Student: The target is a putative pre-16S rRNA nuclease from the Patescibacteria group, possibly just one domain of it.

Target sequence: MNILGIDYGTKNIGLAINNDTEIAFPFRSISAGENAVEEIKDVCDEEMIDEIVLGMPTKMNRSQGTLAEEIKEFAEKLKEEINLPLEFEDELLSSEMTKKMMEDYSGKYDKDAVEAAVILQTFLDKNV

Starting antibody Fv: VH: QVQLQQSGAELVKPGASVKLSCKASGYNFTLYEIYWVKQRPGQGLEWIGEIDPDDGETNFNEKFKSKATLTVDKSSSTAYMQLSSLTSEDSAVYYCTRANRKFYWGQGTLVTVSA VL: DIQMTQSPASLSVSVGETVTITCRASENIKKWLAWYQQKQGKSPQLLVYAASKLLDGVPSRFSGSGSGTQYSLKINSLQSEDFGSYYCQHYLRGPWTFGGGTKLEIK

Predicted starting complex, target first:
Amino acid sequence: MNILGIDYGTKNIGLAINNDTEIAFPFRSISAGENAVEEIKDVCDEEMIDEIVLGMPTKMNRSQGTLAEEIKEFAEKLKEEINLPLEFEDELLSSEMTKKMMEDYSGKYDKDAVEAAVILQTFLDKNV
Amino acid sequence: QVQLQQSGAELVKPGASVKLSCKASGYNFTLYEIYWVKQRPGQGLEWIGEIDPDDGETNFNEKFKSKATLTVDKSSSTAYMQLSSLTSEDSAVYYCTRANRKFYWGQGTLVTVSA
Amino acid sequence: DIQMTQSPASLSVSVGETVTITCRASENIKKWLAWYQQKQGKSPQLLVYAASKLLDGVPSRFSGSGSGTQYSLKINSLQSEDFGSYYCQHYLRGPWTFGGGTKLEIK
């Protein structure tokens, strides 16, 4: 099963893939904007993605609710344009896991792609 | 079908420059980095550098940083590598590849540096 | 830079034999390792990614294994079309480096 992990941000969106393994890999980041959904669709087609996992913030105070609403709106656009199952993954990321992945992938992948990989890895670990 | 079609063989003199091309098709060119690899006769594979076709940002193996220049033309889905100040050590087959888990390779371009 | 040490440098074997090629990384590469086959006069072709995943269309007689710093490619019941050169490559972080290669020749 090929799964795409997504770390949504207002400026940049991180992408990660698992390549039919239990191991998440950072893929790349893309710009948030009008082309983002189309580019994600292209990645889904090329990588033969079966399912999307989208990060959702764990702490939802009133000021952070705006980001959560943006993520939900983004998810609806993805569901509309990309006919694939979509699951939310809680973005409560282990600081130890994030730090270790940043060390492992430094020099190749930016923070957004690595954070997408942490999201996807968290999802994969729950379903092992 | 993903394809990387490389330019034809080059015979060049020492001190000259050469520009190699790699035309991509069958996928969204801007979403996948292009890498360049050197292979001298009877020797192994060396990474030269990489280019992100989206913004043109490059990263190089330090050994090749002053030797190679990488560019792209988005409108033609073509990546280029220019090799400068050629010597006999630059005589090799040069490959372009598309990054990520399914590395697609061009057929290679033979560069021969001869006086 | 992460160094990849591949062994052996060459093998002379007969059809039907089983061979094992090894790669050692200078640090833990987290199974971010690929194996390539290169036939004479051709570009390298991916066989294995993520240390153990076979690319679609690669015969099941090929298998990859390993973790941390030690990885292997095994070819069971070697066929005549399997002769050529084999390379490992890590892709954990830049620069991505290759093993020195293994030339597999018919005995």

How does this design sit?

Tutor: Nothing here has been assayed; the structures and all effects on binding are a model's predictions. Numbering is sequential along each chain. Antibody residues carry VH or VL, and unprefixed residues are the target's.

VH Asn28, Leu31, Tyr32, Arg98 and Arg101 meet an acidic helix bearing Glu39, Asp42, Glu46 and Glu47. VH Asp52 pairs with Arg28, while VH Glu33 and Glu50 pair with Lys108. VL Trp32 lies against Phe25 and Tyr105, and VL Lys53 forms a salt bridge with Asp20.

Student: What happens with VH p.Gly26Ala, p.Leu31Trp, p.Glu50Tyr and p.Asp52Tyr?

Tutor: Predicted affinity falls sharply, and no reliable binding pose emerges. The tyrosines remove the charges that paired with Lys108 and Arg28, and tryptophan adds bulk where leucine rested on Glu39. Any of these could contribute. The starting design remains the current lead.

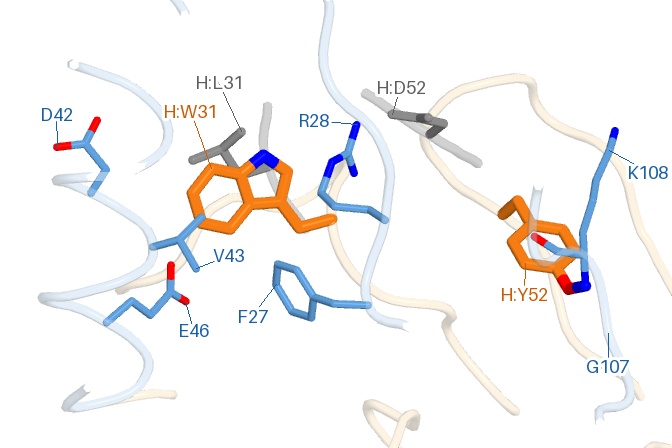
VH p.Leu31Trp and p.Asp52Tyr near Arg28, Val43 and Lys108, with old side chains gray, new ones orange and target residues blue. These views use one predicted model apiece and draw its polar contacts as dashes; only those that persist from model to model count as bonds in the text.

Student: And VH p.Arg101Pro with VL p.Lys31Met and p.Leu92Ile?

Tutor: Predicted affinity rises, making this mutant the current lead. In CDR-H3, proline gives up arginine's salt bridge to Glu47 but packs against Ile17, Asn19 and Glu47. VL Met31 settles on Ile23, which lysine only grazed, and VL Ile92 keeps the contact with Tyr105. Added nonpolar packing may outweigh the lost charge pair.

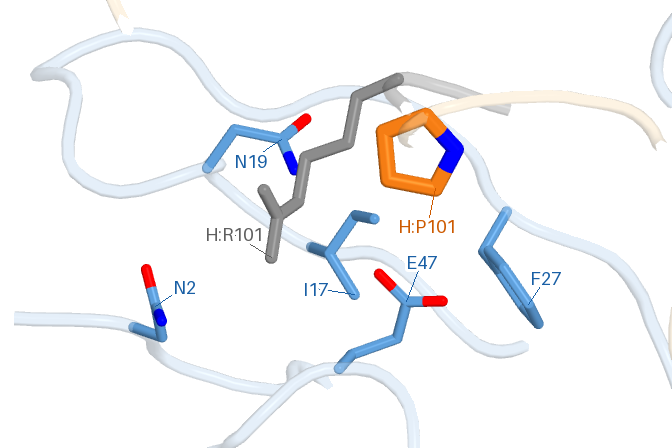
VH p.Arg101Pro beside Ile17, Asn19 and Glu47.

Student: What about VH p.Asn28Ala, p.Arg98His and p.Lys102Ile?

Tutor: There is a large fall in predicted affinity, with no dependable pose. Alanine cannot reproduce asparagine's hydrogen bond to Asp42, and histidine, shorter and mostly neutral, is a poor replacement for the arginine paired with Glu46. The hold on the acidic helix probably suffers.

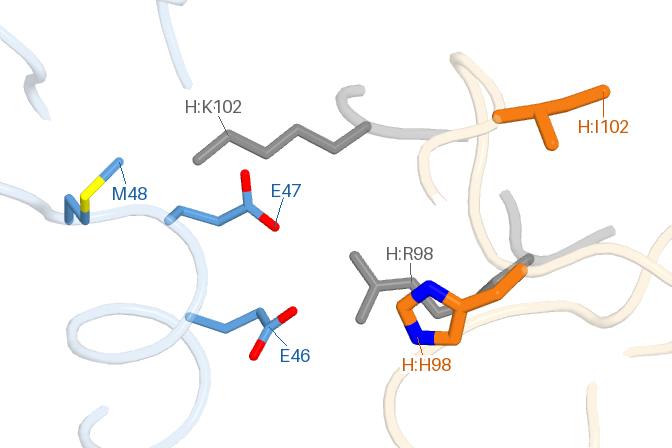
VH p.Arg98His and p.Lys102Ile near Glu46 and Met48, overlaid on the lead's pose.

Student: How does VH p.Tyr27Phe, p.Leu31His and p.Asp54Lys fare?

Tutor: Predicted affinity drops steeply. VH His31 trades leucine's contact with Glu39 for Asp42, Val43 and a hydrogen bond to Glu46, while VH Arg98 loses its salt bridge there. VH Lys54 also brings positive charge close to Arg28. The lost pairing and the repulsion may outweigh the new contacts.

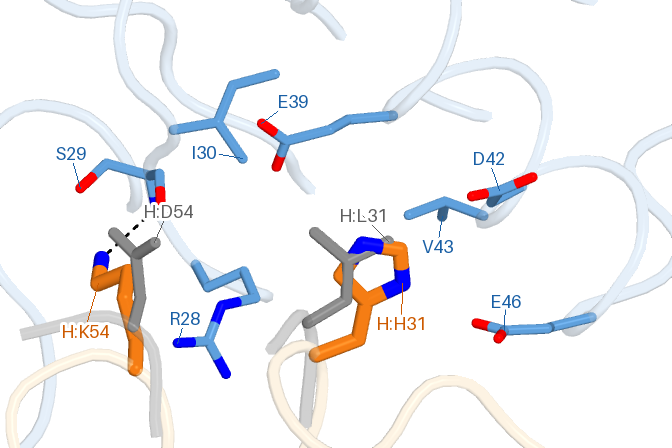
VH p.Leu31His and p.Asp54Lys among Arg28, Asp42, Val43 and Glu46.

Student: Take VH p.Tyr27Val, p.Glu50Tyr and p.Asn100Arg, plus VL p.Trp96Tyr.

Tutor: Predicted affinity falls. VH Arg100 gains hydrogen bonds to Tyr109 and the backbone of Pro26 and Phe27, and VH Val27 packs on Glu46. However, VH Tyr50 replaces a salt bridge to Lys108 with a hydrogen bond and packing, and VL Tyr96 hardly reaches that lysine. The contacts do not single out a cause.

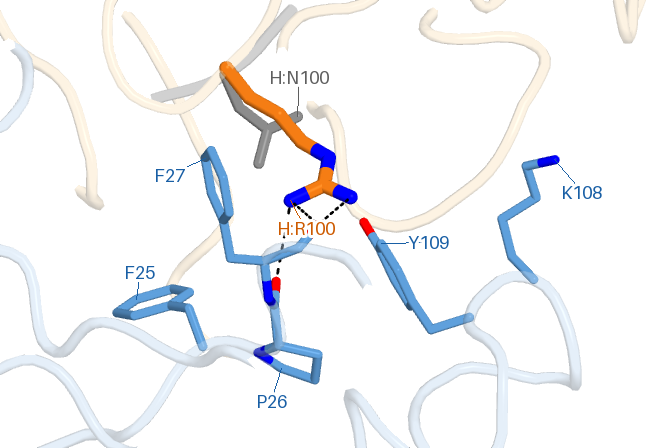
VH p.Asn100Arg beside Pro26, Phe27 and Tyr109.

Student: What of VH p.Asp54Ser and p.Lys102Ser with VL p.Arg93His?

Tutor: Predicted affinity is about level, so the current lead stays. VH Ser54 gains a hydrogen bond to Arg28, while VL His93 exchanges one to the Asp104 backbone for packing on Lys108. VH Lys102 was only marginally in contact, which may explain why serine is tolerated.

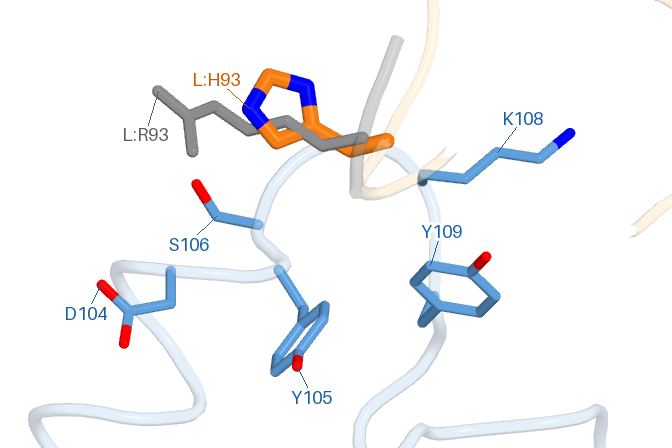
VL p.Arg93His near Asp104 and Lys108.

Student: And VH p.Glu33Tyr and p.Pro101Thr with VL p.Tyr49Leu?

Tutor: Predicted affinity hardly moves, and the lead is kept. VH Tyr33 packs on Lys108 in place of a salt bridge, and framework residue VL Leu49 largely lets go of Asn19. VH Thr101 still touches Ile17 and hydrogen-bonds to Glu47, so a small polar residue seems workable there.

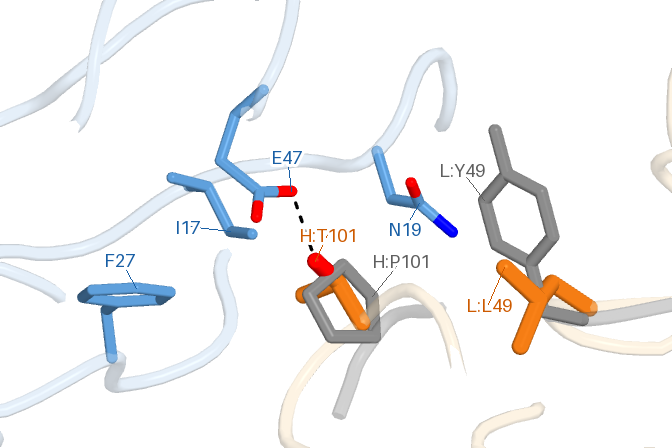
VH p.Pro101Thr and VL p.Tyr49Leu around Ile17, Asn19 and Glu47.

Student: What do VH p.Leu31Asp, p.Asp52Gly and p.Asn100Arg do?

Tutor: Predicted affinity plunges, and the pose is uncertain. VH Asp31 would put negative charge beside Glu39, while VH Gly52 cannot pair with Arg28. Both are plausible causes. VH Arg100 was compatible with a pose earlier, though in another weakened mutant.

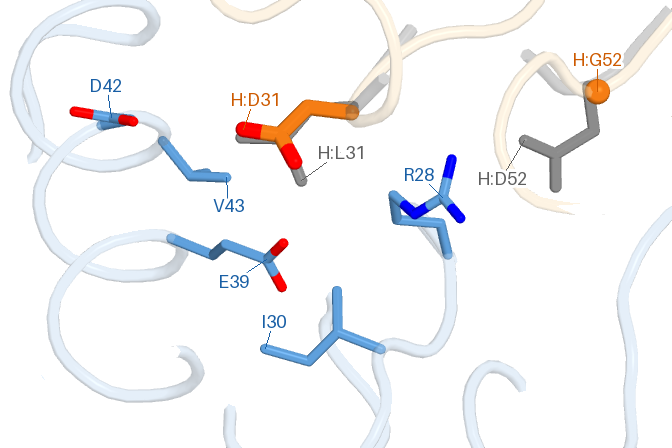
VH p.Leu31Asp and p.Asp52Gly near Arg28 and Glu39, overlaid on the lead's pose.

Student: How about VL p.Lys30Gly, p.Trp32Thr and p.Trp96Leu?

Tutor: This mutant raises predicted affinity and becomes the current lead. In CDR-L1, glycine sacrifices a salt bridge to Asp104 but removes a positive charge near Lys100. VL Thr32 still packs on Phe25 and Tyr105, while VL Leu96 loses contact with Lys108. VL Met31 now reaches Phe25 and VL Ile92 reaches Asp104, so smaller side chains may let their neighbors seat better.

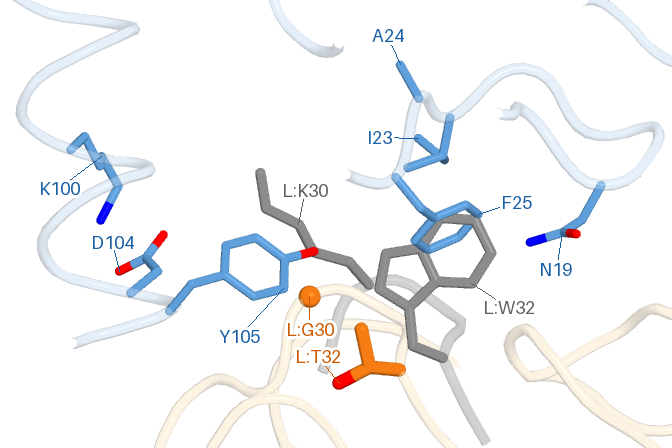
VL p.Trp32Thr and p.Lys30Gly near Phe25, Lys100, Asp104 and Tyr105.

Student: What comes of VH p.Phe103Leu with VL p.Gly30Arg, p.Tyr91Leu and p.Gly94Phe?

Tutor: Predicted affinity rises, and all of these carry forward into the current lead. VL Arg30 restores a salt bridge to Asp104 and lies along Met101 and Tyr105. In CDR-L3, VL Phe94 covers Gly107 and Lys108, which glycine did not reach. Lys108 loses its pairing with VH Glu33 and Glu50 but hydrogen-bonds to VH Asn100, and VH Glu33 switches to Arg28. The new leucines hardly meet the target, so arginine and phenylalanine are the likelier contributors.

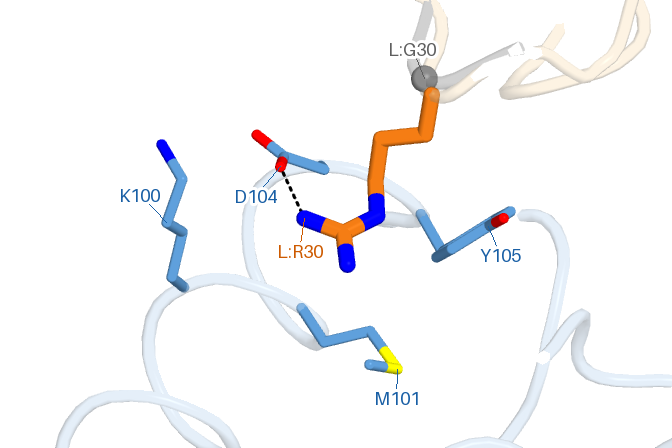
VL p.Gly30Arg beside Met101, Asp104 and Tyr105.

Student: And VH p.Leu31Asn, p.Asn100Trp and p.Lys102Ser with VL p.Arg30Phe?

Tutor: A steep fall in predicted affinity follows, without a trustworthy pose. Phenylalanine cannot pair with Asp104, tryptophan may crowd Lys108 and Tyr109, and asparagine changes the packing at Glu39. VH Ser102 was tolerated before, making it a weaker suspect.

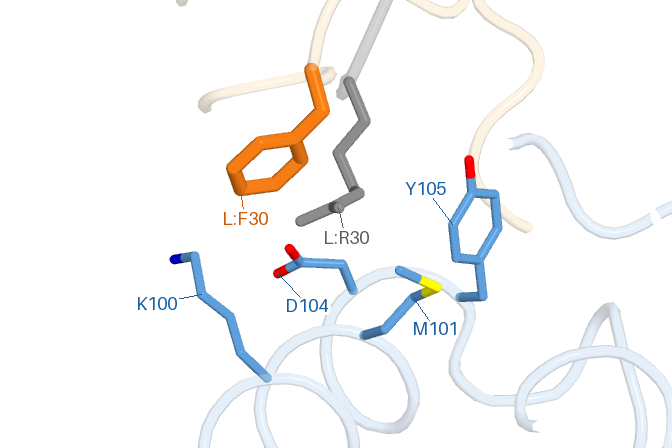
VL p.Arg30Phe near Met101, Asp104 and Tyr105, overlaid on the lead's pose.

Student: What about VH p.Pro101Arg with VL p.Thr32Tyr and p.Phe94Gly?

Tutor: Predicted affinity falls a long way, although salt bridges to Glu47 and Lys108 return. VH Arg101 lacks proline's packing on Ile17 and Phe27, VL Gly94 uncovers Gly107 and Lys108, and VH Asn100 loses its hydrogen bonds. VL Tyr32 adds one to Tyr105. Again, close packing appears more valuable than those charge pairs.

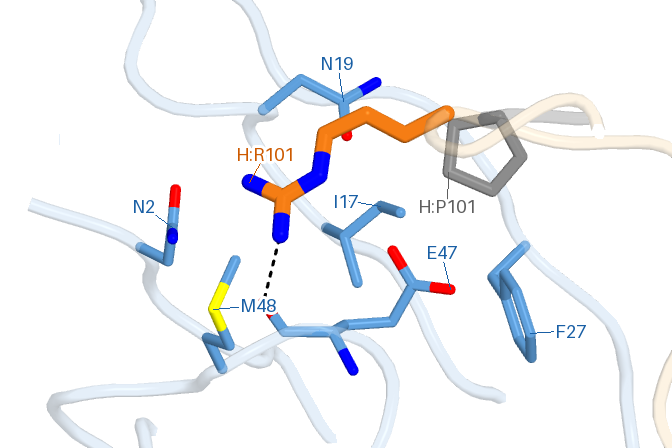
VH p.Pro101Arg beside Ile17, Asn19, Phe27 and Glu47.

Student: Consider VH p.Glu33Asp, p.Asp54Gly and p.Asn100Gly with VL p.Phe94Leu.

Tutor: Predicted affinity is essentially unchanged, so the lead stands. VH Gly100 forfeits the hydrogen bonds to Lys108 and Tyr109, but VH Asp33 and Glu50 pair with Lys108, and VL Leu94 still packs against it. That lysine apparently accepts several arrangements.

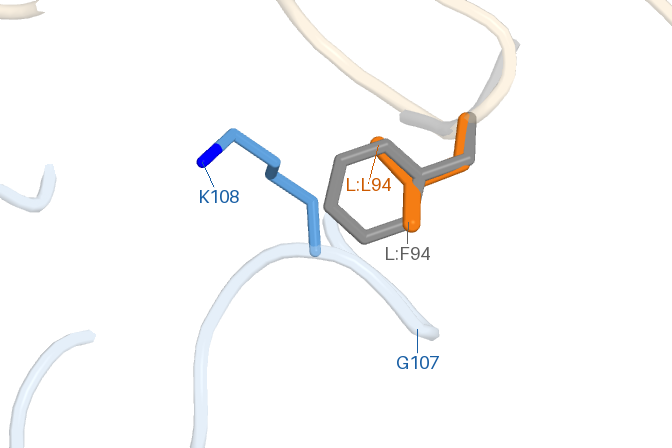
VL p.Phe94Leu near Gly107 and Lys108.

Student: How do VH p.Leu31Trp and p.Asp52Gln fare with VL p.Ser52Asn and p.Ile92His?

Tutor: Predicted affinity sinks sharply, and no pose is credible. Glutamine lacks the charge that paired with Arg28, tryptophan adds bulk near Glu39, and histidine may disturb the packing on Asp104 and Tyr105. Their effects cannot be separated.

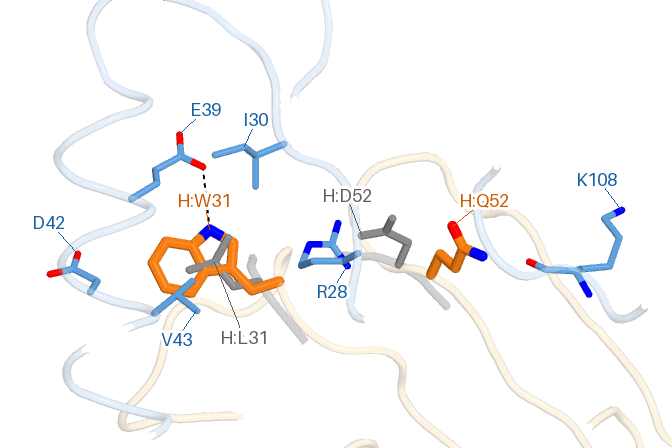
VH p.Leu31Trp and p.Asp52Gln near Arg28, Glu39 and Val43.

Student: And VL p.Arg30Trp, p.Ala50Asn, p.Asp56Phe and p.Ile92Tyr?

Tutor: The fall in predicted affinity is large, and the placement is unresolved. Tryptophan removes the charge facing Asp104, and tyrosine adds another ring at the same helix. Asparagine enlarges the alanine tucked against Asn19 and Phe25. Crowding is a reasonable guess.

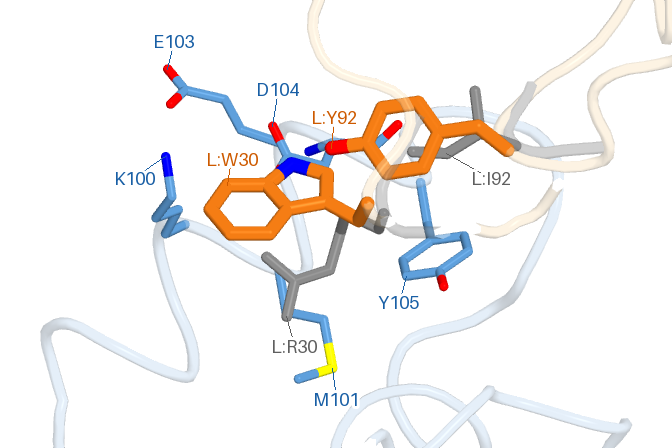
VL p.Arg30Trp and p.Ile92Tyr near Met101, Asp104 and Tyr105, overlaid on the lead's pose.

Student: What happens with VH p.Leu31Phe and p.Pro101Ile plus VL p.Arg93Gln?

Tutor: Predicted affinity falls heavily. VH Phe31 adds packing on Arg28 and Val43, but VH Asn28 loses Asp42. VH Ile101 touches Phe25 instead of proline's partners, and VL Gln93 drops the hydrogen bond to the Asp104 backbone. The bulkier VH residues may displace their loops.

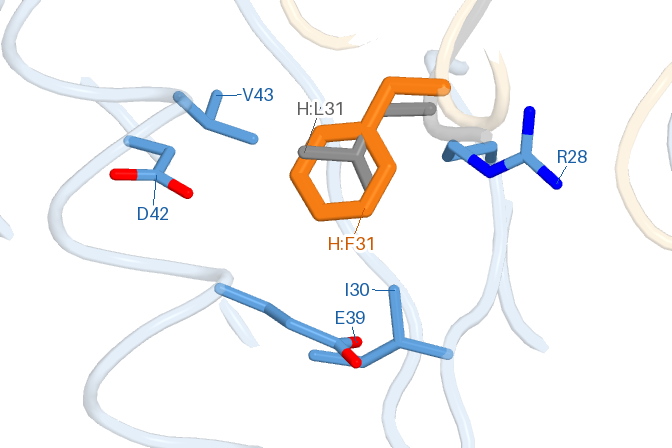
VH p.Leu31Phe among Arg28, Glu39, Asp42 and Val43.

Student: What about VH p.Tyr27Glu, p.Leu31Val and p.Tyr32His with VL p.Ile92Leu?

Tutor: Predicted affinity drops sharply, leaving no convincing pose. Glutamate would put like charge near Glu46, and histidine may not reproduce tyrosine's packing on Phe27 or its hydrogen bond to Glu47. VL Leu92 packed on Tyr105 in the starting design, so the VH substitutions look more suspect.

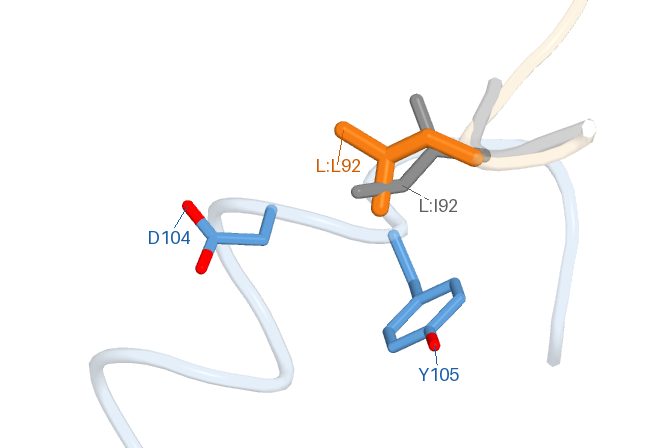
VL p.Ile92Leu near Asp104 and Tyr105, overlaid on the lead's pose.

Student: Which design is best overall?

Tutor: The current lead, whose predicted affinity is far above the start and whose modelled interface is confident. It carries VH p.Arg101Pro and p.Phe103Leu, with VL p.Lys30Arg, p.Lys31Met, p.Trp32Thr, p.Tyr91Leu, p.Leu92Ile, p.Gly94Phe and p.Trp96Leu.

Final sequences: VH: QVQLQQSGAELVKPGASVKLSCKASGYNFTLYEIYWVKQRPGQGLEWIGEIDPDDGETNFNEKFKSKATLTVDKSSSTAYMQLSSLTSEDSAVYYCTRANPKLYWGQGTLVTVSA VL: DIQMTQSPASLSVSVGETVTITCRASENIRMTLAWYQQKQGKSPQLLVYAASKLLDGVPSRFSGSGSGTQYSLKINSLQSEDFGSYYCQHLIRFPLTFGGGTKLEIK

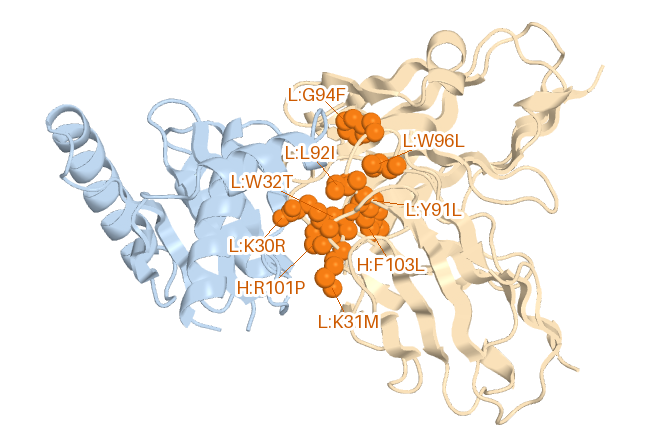
The whole final complex, with the target pale blue, the binder pale orange and side chains that differ from the start as orange spheres.

Student: So what does this target want from a binder?

Tutor: The predictions favor keeping VH Asn28, Leu31, Tyr32 and Arg98 against the acidic helix, and acidic VH Asp52 against Arg28. They favor a compact residue at VH 101, such as proline, by Ile17. On the light chain, they favor Met31 and small Thr32 over Phe25, Arg30 facing Asp104, aliphatic Ile92 on Tyr105, and phenylalanine or leucine at 94 against Lys108, whose salt bridges seem negotiable.

They disfavor replacing VH Leu31, neutralizing VH Asp52, placing like charges together, and putting aromatic rings at VL 30 or 92. Every substitution came with others, so these preferences are inferred from combinations.